# Editing a minibinder against a LeuA allosteric domain protein

The target is a protein from Pseudomonadota that contains the allosteric (dimerisation) domain of 2-isopropylmalate synthase, LeuA. The site is a mostly helical surface with an adjoining N-terminal loop, and the 92-residue binder meets it chiefly through its first and fourth helices. Every structure here is a model, and every binding outcome is predicted from such models, not measured.

Target sequence: MNSIFASPVIEVIQALSLDQLWHEAESLGRIEVDHRIGGAAAYRVQIRFSRRSGTTVWAQGEDTNIAFAMAKAINEAREMGAGESK

Starting binder: SIEAVKEALKQIVLFLRALRVPPVGEEYLDILEENIDAAESEEELRSVIEEIAHSIRNIIDNLSDDEARSDEVKEILKQLAEALERYLEASQ

Co-folded model of the target and the binder:
Amino acid sequence: MNSIFASPVIEVIQALSLDQLWHEAESLGRIEVDHRIGGAAAYRVQIRFSRRSGTTVWAQGEDTNIAFAMAKAINEAREMGAGESK
Amino acid sequence: SIEAVKEALKQIVLFLRALRVPPVGEEYLDILEENIDAAESEEELRSVIEEIAHSIRNIIDNLSDDEARSDEVKEILKQLAEALERYLEASQ
């Protein structure tokens, strides 16, 4: 049985955060979203940006919940250097 | 289940990190993740949940009104804190 905690918290994040996460992702790079039918992960979010070296890089996040997929992609992009002063 | 709660708490940390809420530093978020991973009982998880809810309330109280989109971020954080607090009350 899903715990009373996990479902309400996830619903709050889903319902209220995607617009904010989208704005964050736009500041980092070009957003691409795939919605896949079937399988464990329903959404794949990619953020494409260029490093100072000129190399094009894709950060990626996957989740059945699009807000979490976006958050994963944002965090990976920042770990790869997106949004740093150029 | 303990693991389901841990996963939800880690997703909260992921979300806070992605929003880059100004008063919260990466080091504190790392400590929260470590505490989540270290918890082995419902009592330990309850203590972590209380800490997270309190921290979110502190973020709301200290978020500058001059920050872009601050009202929207405060509302998201407020509803998240309320969800955690409802869980704590229901689980007593």

Each design edits the binder and is compared with the parent, the best design so far.

## Val5 to Met, Gln11 to Phe, Leu80 to Met and Ser91 to Thr

These edits together are predicted to boost binding, and the design becomes the parent. In helix 1, Gln11 meets only target Phe68, whereas the broad Phe ring also reaches Gln14, Ser17 and Ala67. In helix 4, Met80 rests against target Ile13, which Leu only grazes. Met5 and Thr91 just brush target Phe5. The ring may bury more surface, but the pose shifts and no edit can be credited alone.

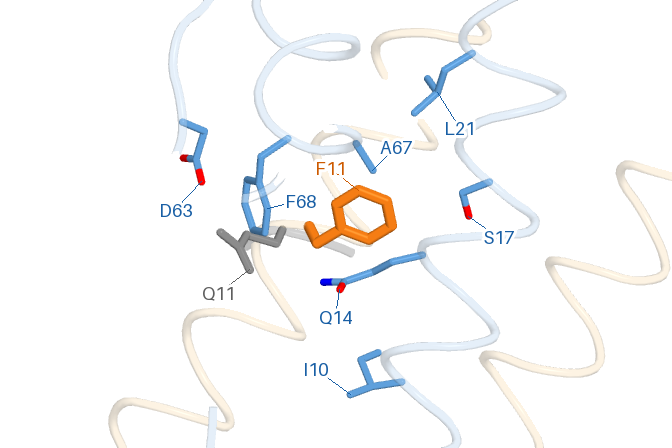
Gln11 to Phe near target Gln14, Ser17, Ala67 and Phe68, with the old side chain gray, the new one orange and target residues blue. Here and below, any dashes link polar atoms that lie close in one sampled model; the discussion ignores those that don't recur across predictions.

## Leu19 to Asn

The calculation strongly disfavors this edit. Leu19, in helix 1, lies against target Gln20 and Glu24, while the Asn variant cannot be placed reliably. Although both neighbors are polar, their side-chain carbons probably suit a nonpolar partner better than a short amide.

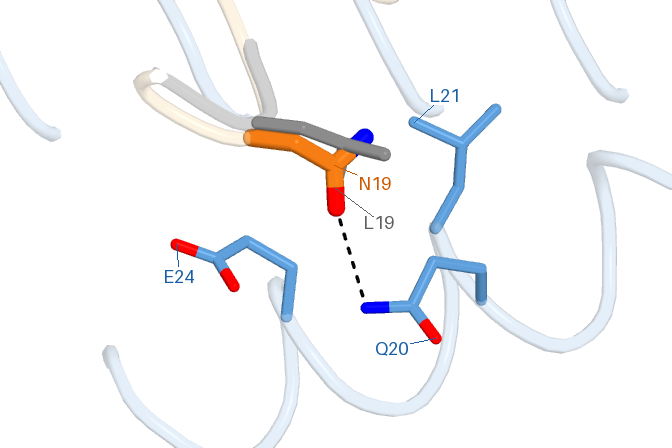
Leu19 to Asn beside target Gln20, Leu21 and Glu24.

## Tyr87 to Ile

This edit is predicted to diminish binding. Both side chains contact target Phe5 from helix 4, and binder Phe15 gains contact with target Gln20, so no lost contact explains the result. An aromatic ring may simply cover Phe5 better.

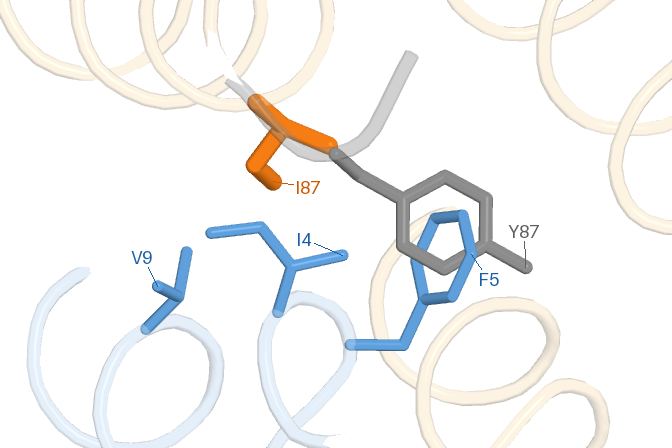
Tyr87 to Ile near target Ile4, Phe5 and Val9.

## Phe15 to His

His is predicted to destabilize the complex greatly. Phe15 extends from helix 1 onto target Ser17 and Leu21, and no dependable pose emerges without it. The smaller, more polar imidazole is probably a poor partner for leucine.

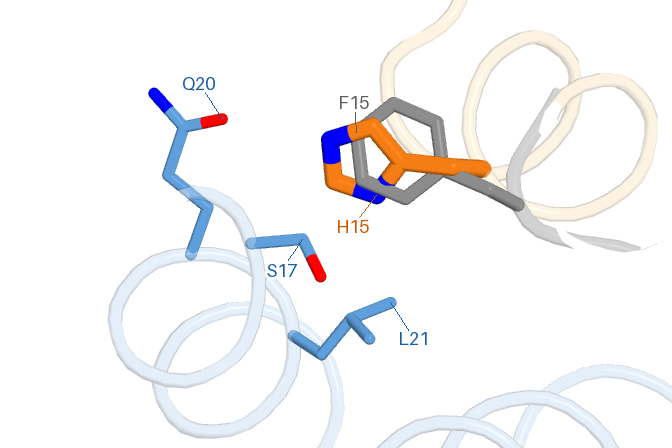
Phe15 to His beside target Ser17, Gln20 and Leu21.

## Ala18 to Arg

This design is heavily disfavored by the calculation, and its placement is uncertain. Ala18 sits where helix 1 approaches target Ala71 and Ile74. A methyl group fits this close, nonpolar spot, which likely has no room for a long, charged side chain.

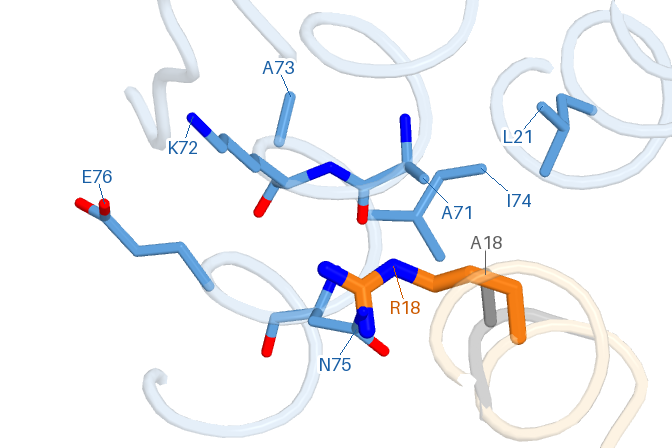
Ala18 to Arg, laid onto the parent's pose, near target Ala71, Ile74 and Asn75.

## Ala4 to Val, Phe11 to Trp, Leu14 to Ala and Gln79 to Met

The combination is predicted to diminish binding. Trp11 keeps the Phe contacts and adds target Leu21, Ala14 retains target Phe68, and Met79 settles against target Ile13 and Leu16. Position 4 stays off the interface. Binder Arg69 loses its hydrogen bond to target His23, but the contacts do not reveal which edit is costly.

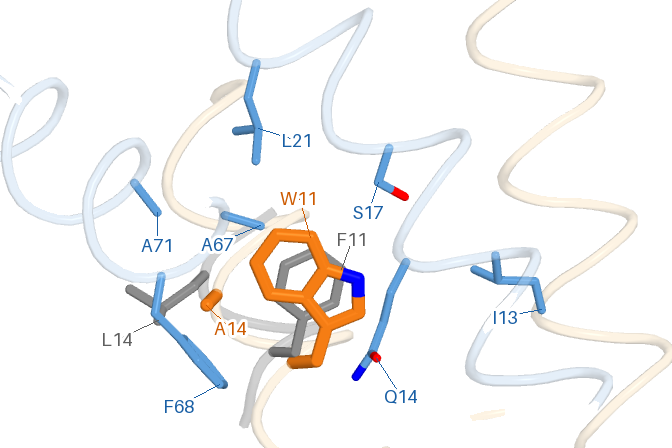
Phe11 to Trp and Leu14 to Ala near target Gln14, Ser17, Leu21 and Phe68.

## Arg17 to Lys

A large boost in binding is predicted, and Lys17 is carried forward. This helix 1 position keeps its contact with target Asn75 and adds a backbone hydrogen bond to target Arg78. Binder Leu9 and Ile49 now reach target Phe5, while some contacts elsewhere, including Ala18 with target Ala71, disappear. Since the charge is unchanged, the slimmer side chain may let the binder seat better.

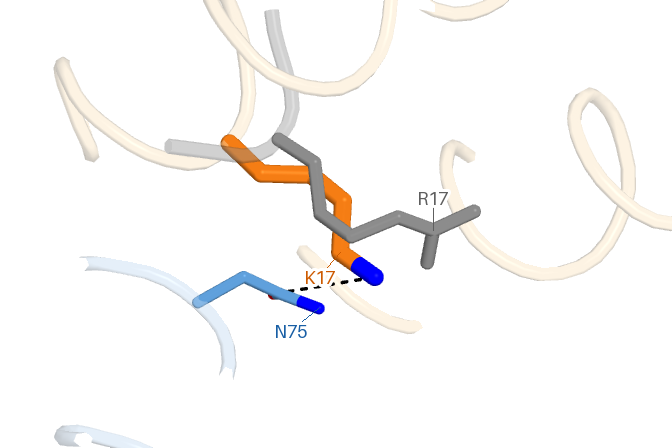
Arg17 to Lys beside target Asn75.

## Phe11 to His

The calculation strongly disfavors His here. The parent's Phe11 spans target Gln14, Ser17, Leu21, Ala67 and Phe68, whereas the variant finds no trustworthy pose. Aromaticity alone appears insufficient for this partly nonpolar patch.

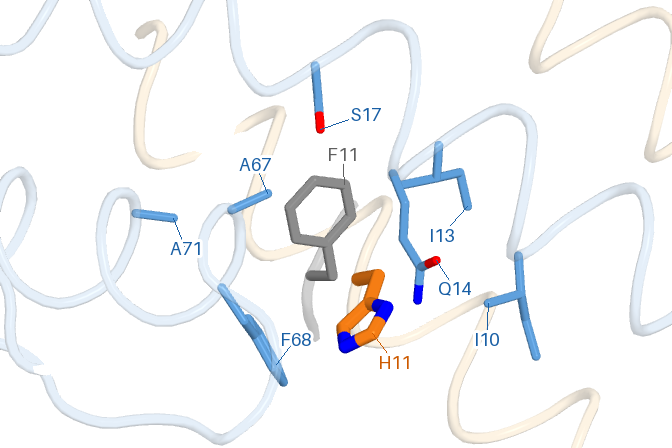
Phe11 to His near target Gln14, Ser17, Ala67 and Phe68.

## Phe11 to Asn

Asn is predicted to diminish binding sharply, leaving the pose unresolved. Its short amide probably cannot bridge the target helices bearing Ser17 and Phe68 as Phe does. The starting design does dock with the longer Gln here, so reach may matter alongside polarity.

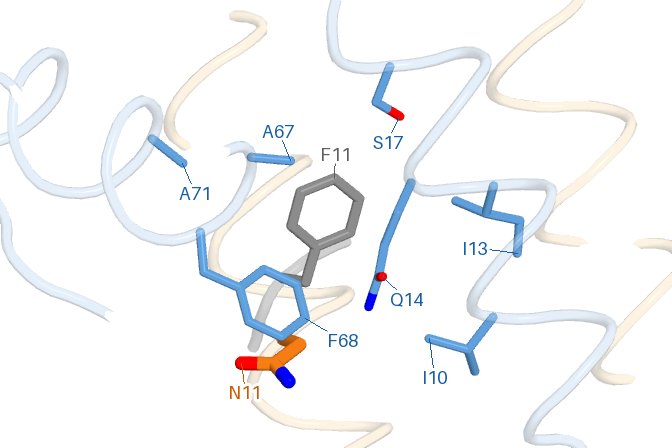
Phe11 to Asn near target Gln14, Ser17, Ala67 and Phe68.

## Leu14 to Ala

Made alone, this edit is predicted to stabilize the complex, giving a new parent. Leu14 leans on target Phe68, Lys72 and Asn75. Ala keeps Phe68 and gives up Lys72, and both it and binder Ala18 gain backbone hydrogen bonds to Asn75. Less bulk may let helix 1 approach more closely. The earlier setback involving Ala14 therefore probably reflects its companion edits or its different parent.

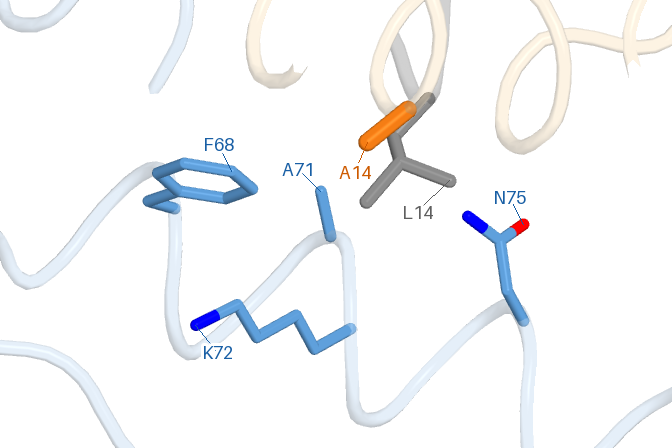
Leu14 to Ala near target Phe68, Lys72 and Asn75.

## Lys17 to Pro, Arg20 to Phe, Arg69 to Glu and Ile76 to Met

These edits are predicted to destabilize the complex severely, and no reliable arrangement is found. In the parent, Lys17 grazes target Asn75, Arg20 lies against target Arg78, Arg69 hydrogen-bonds to target His23, and Ile76 contacts target Leu16. Proline could distort helix 1, and Glu69 reverses a charge near target Glu24, but neither effect is isolated.

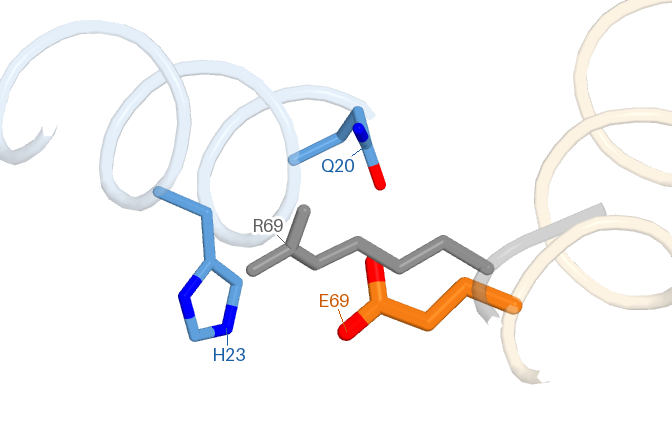
Arg69 to Glu, laid onto the parent's pose, beside target Gln20 and His23.

## Phe11 to Met, Leu19 to Met, Tyr28 to Ile and Val73 to Ile

The calculation strongly disfavors this set. Met11 trades target Leu21 for Ile13, Met19 adds target Glu24 to its Gln20 contact, and Ile73 loses the hold that Val has on Gln20. Position 28, in helix 2, remains off the interface. The pose shifts, and binder Met5 and Ala8 release target Phe5. Fresh contacts elsewhere seem not to compensate, though no single edit can be blamed.

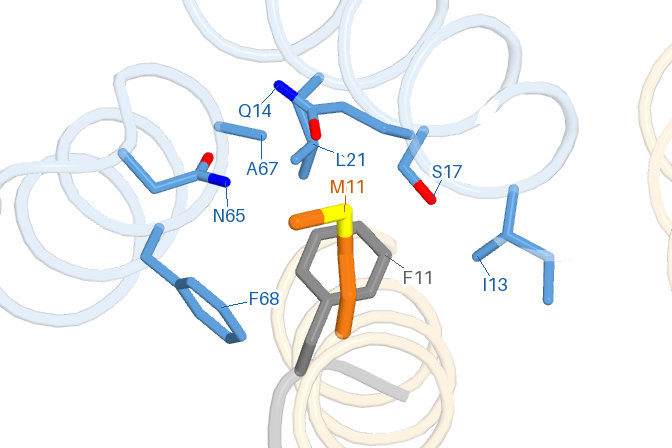
Phe11 to Met near target Ile13, Ser17, Leu21 and Phe68.

## Phe11 to Lys, Phe15 to Tyr, Ala18 to Gln and Ala83 to Ser

A steep drop in binding is predicted, with no credible pose. Every edit adds polarity at a nonpolar contact: the two Phe rings meet target Leu21, Ala18 meets target Ile74, and Ala83 meets target Ile4. The result agrees with the single edits at positions 11, 15 and 18, without showing which change dominates.

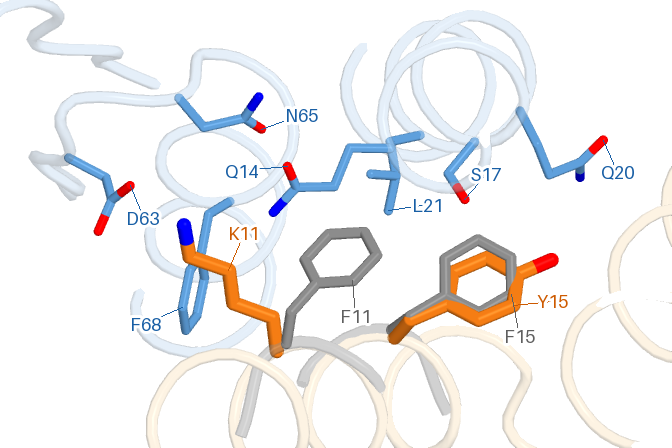
Phe11 to Lys and Phe15 to Tyr, laid onto the parent's pose, near target Ser17, Leu21 and Phe68.

## Arg20 to Tyr, Arg69 to His, Glu72 to Thr and Leu84 to Tyr

This design is predicted to destabilize the complex greatly and cannot be positioned with confidence. It replaces the loop arginines that contact target Arg78 and His23, along with Glu72, which skims target Gln20, and Leu84, which meets target Ile4. His69 may lack reach or Tyr84 may crowd the target's loop, but the cause remains open.

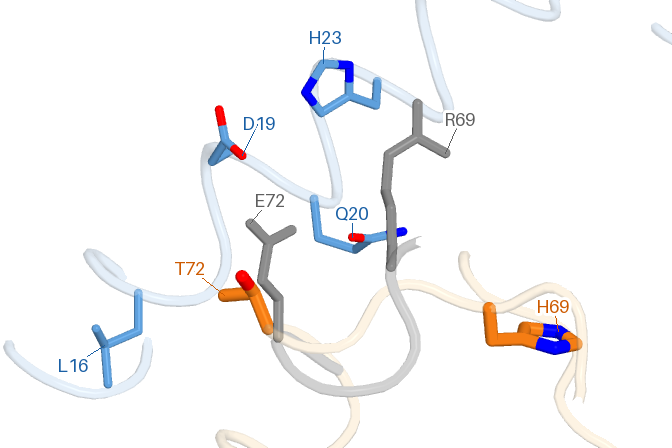
Arg69 to His and Glu72 to Thr, laid onto the parent's pose, near target Gln20 and His23.

## Gln79 to Glu

Predicted binding is essentially unchanged, and the parent stays. From helix 4, Gln79 only skims target Val12, Ile13 and Leu16, and Glu still skims the latter two. The new charge probably remains exposed to water.

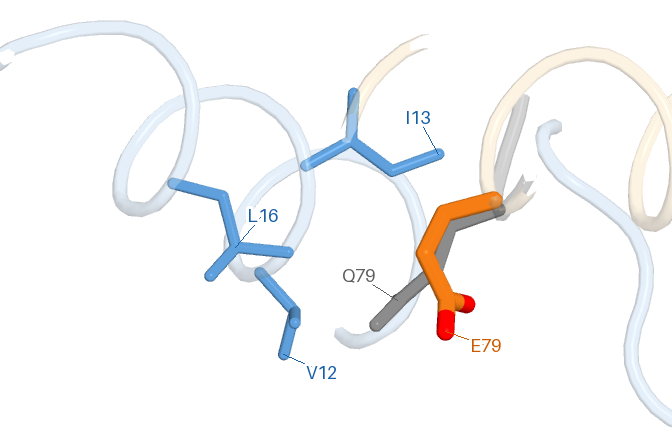
Gln79 to Glu near target Val12, Ile13 and Leu16.

## Phe11 to His, with Ala14 present

His is again predicted to diminish binding greatly. The Phe ring's contacts from target Ser17 across to Phe68 give way to an undetermined pose, so trimming position 14 does not appear to ease the need for that ring.

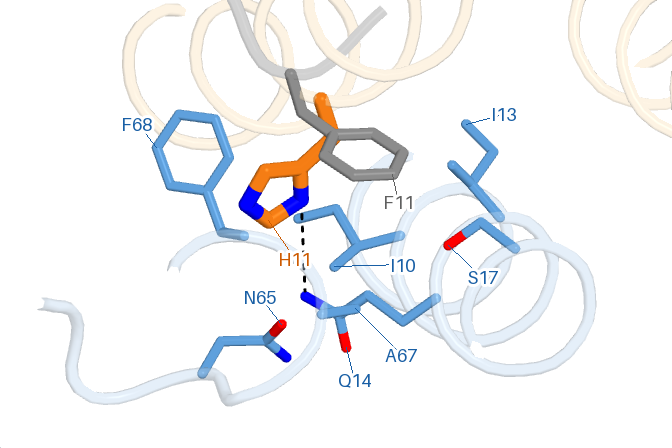
Phe11 to His near target Gln14, Ser17, Ala67 and Phe68.

## Glu72 to Arg

The calculation is about neutral on this edit, which is not kept. In helix 4, Arg72 turns a glancing contact with target Gln20 into a hydrogen bond. Binder Arg69 gains a salt bridge to target Glu24 but no longer lies against Gln20 and His23. These gains and losses may cancel.

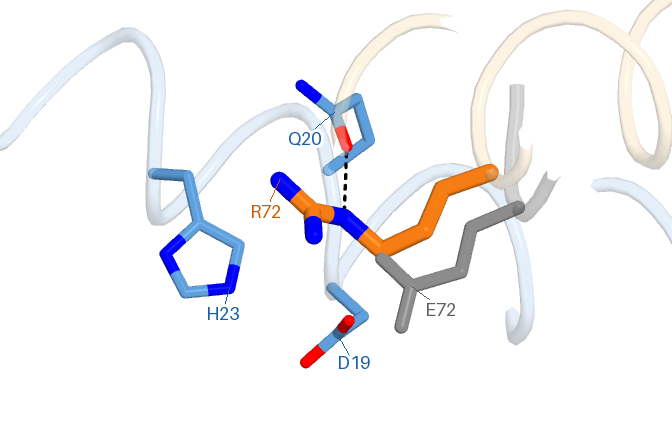
Glu72 to Arg near target Asp19, Gln20 and His23.

## The best design and what the target wants

The best design carries Met5, Phe11, Ala14, Lys17, Met80 and Thr91. It is predicted to bind far better than the start, with a confidently modeled interface.

Final binder: SIEAMKEALKFIVAFLKALRVPPVGEEYLDILEENIDAAESEEELRSVIEEIAHSIRNIIDNLSDDEARSDEVKEILKQMAEALERYLEATQ

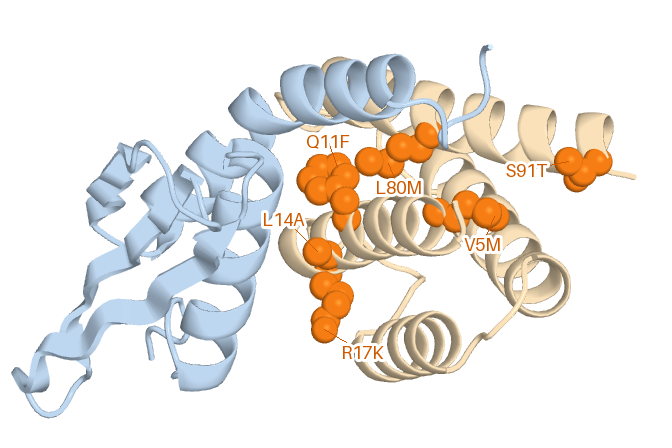
The final complex, with the target pale blue, the binder pale orange and side chains that differ from the start as orange spheres.

The predictions favor a nonpolar face on binder helix 1: Phe11 between target Ser17 and Phe68, Phe15 over target Leu21, and Leu19 against target Gln20. Toward target Ile74 and Asn75, they favor small side chains, Ala14 and Ala18, with Lys preferred to Arg at position 17.

Along helix 4, Tyr87 is favored over Ile against target Phe5. Binder Ile76, Met80, Ala83 and Leu84 cover target Leu16, Ile13 and Ile4, and Arg69 reaches target His23, though none of these is tested alone. Binder positions 72 and 79 tolerate the charge changes tried.

The calculations argue most clearly against small polar replacements at binder positions 11, 15 and 19, and against a long, charged side chain at 18. They also show that an added contact or hydrogen bond need not improve predicted binding.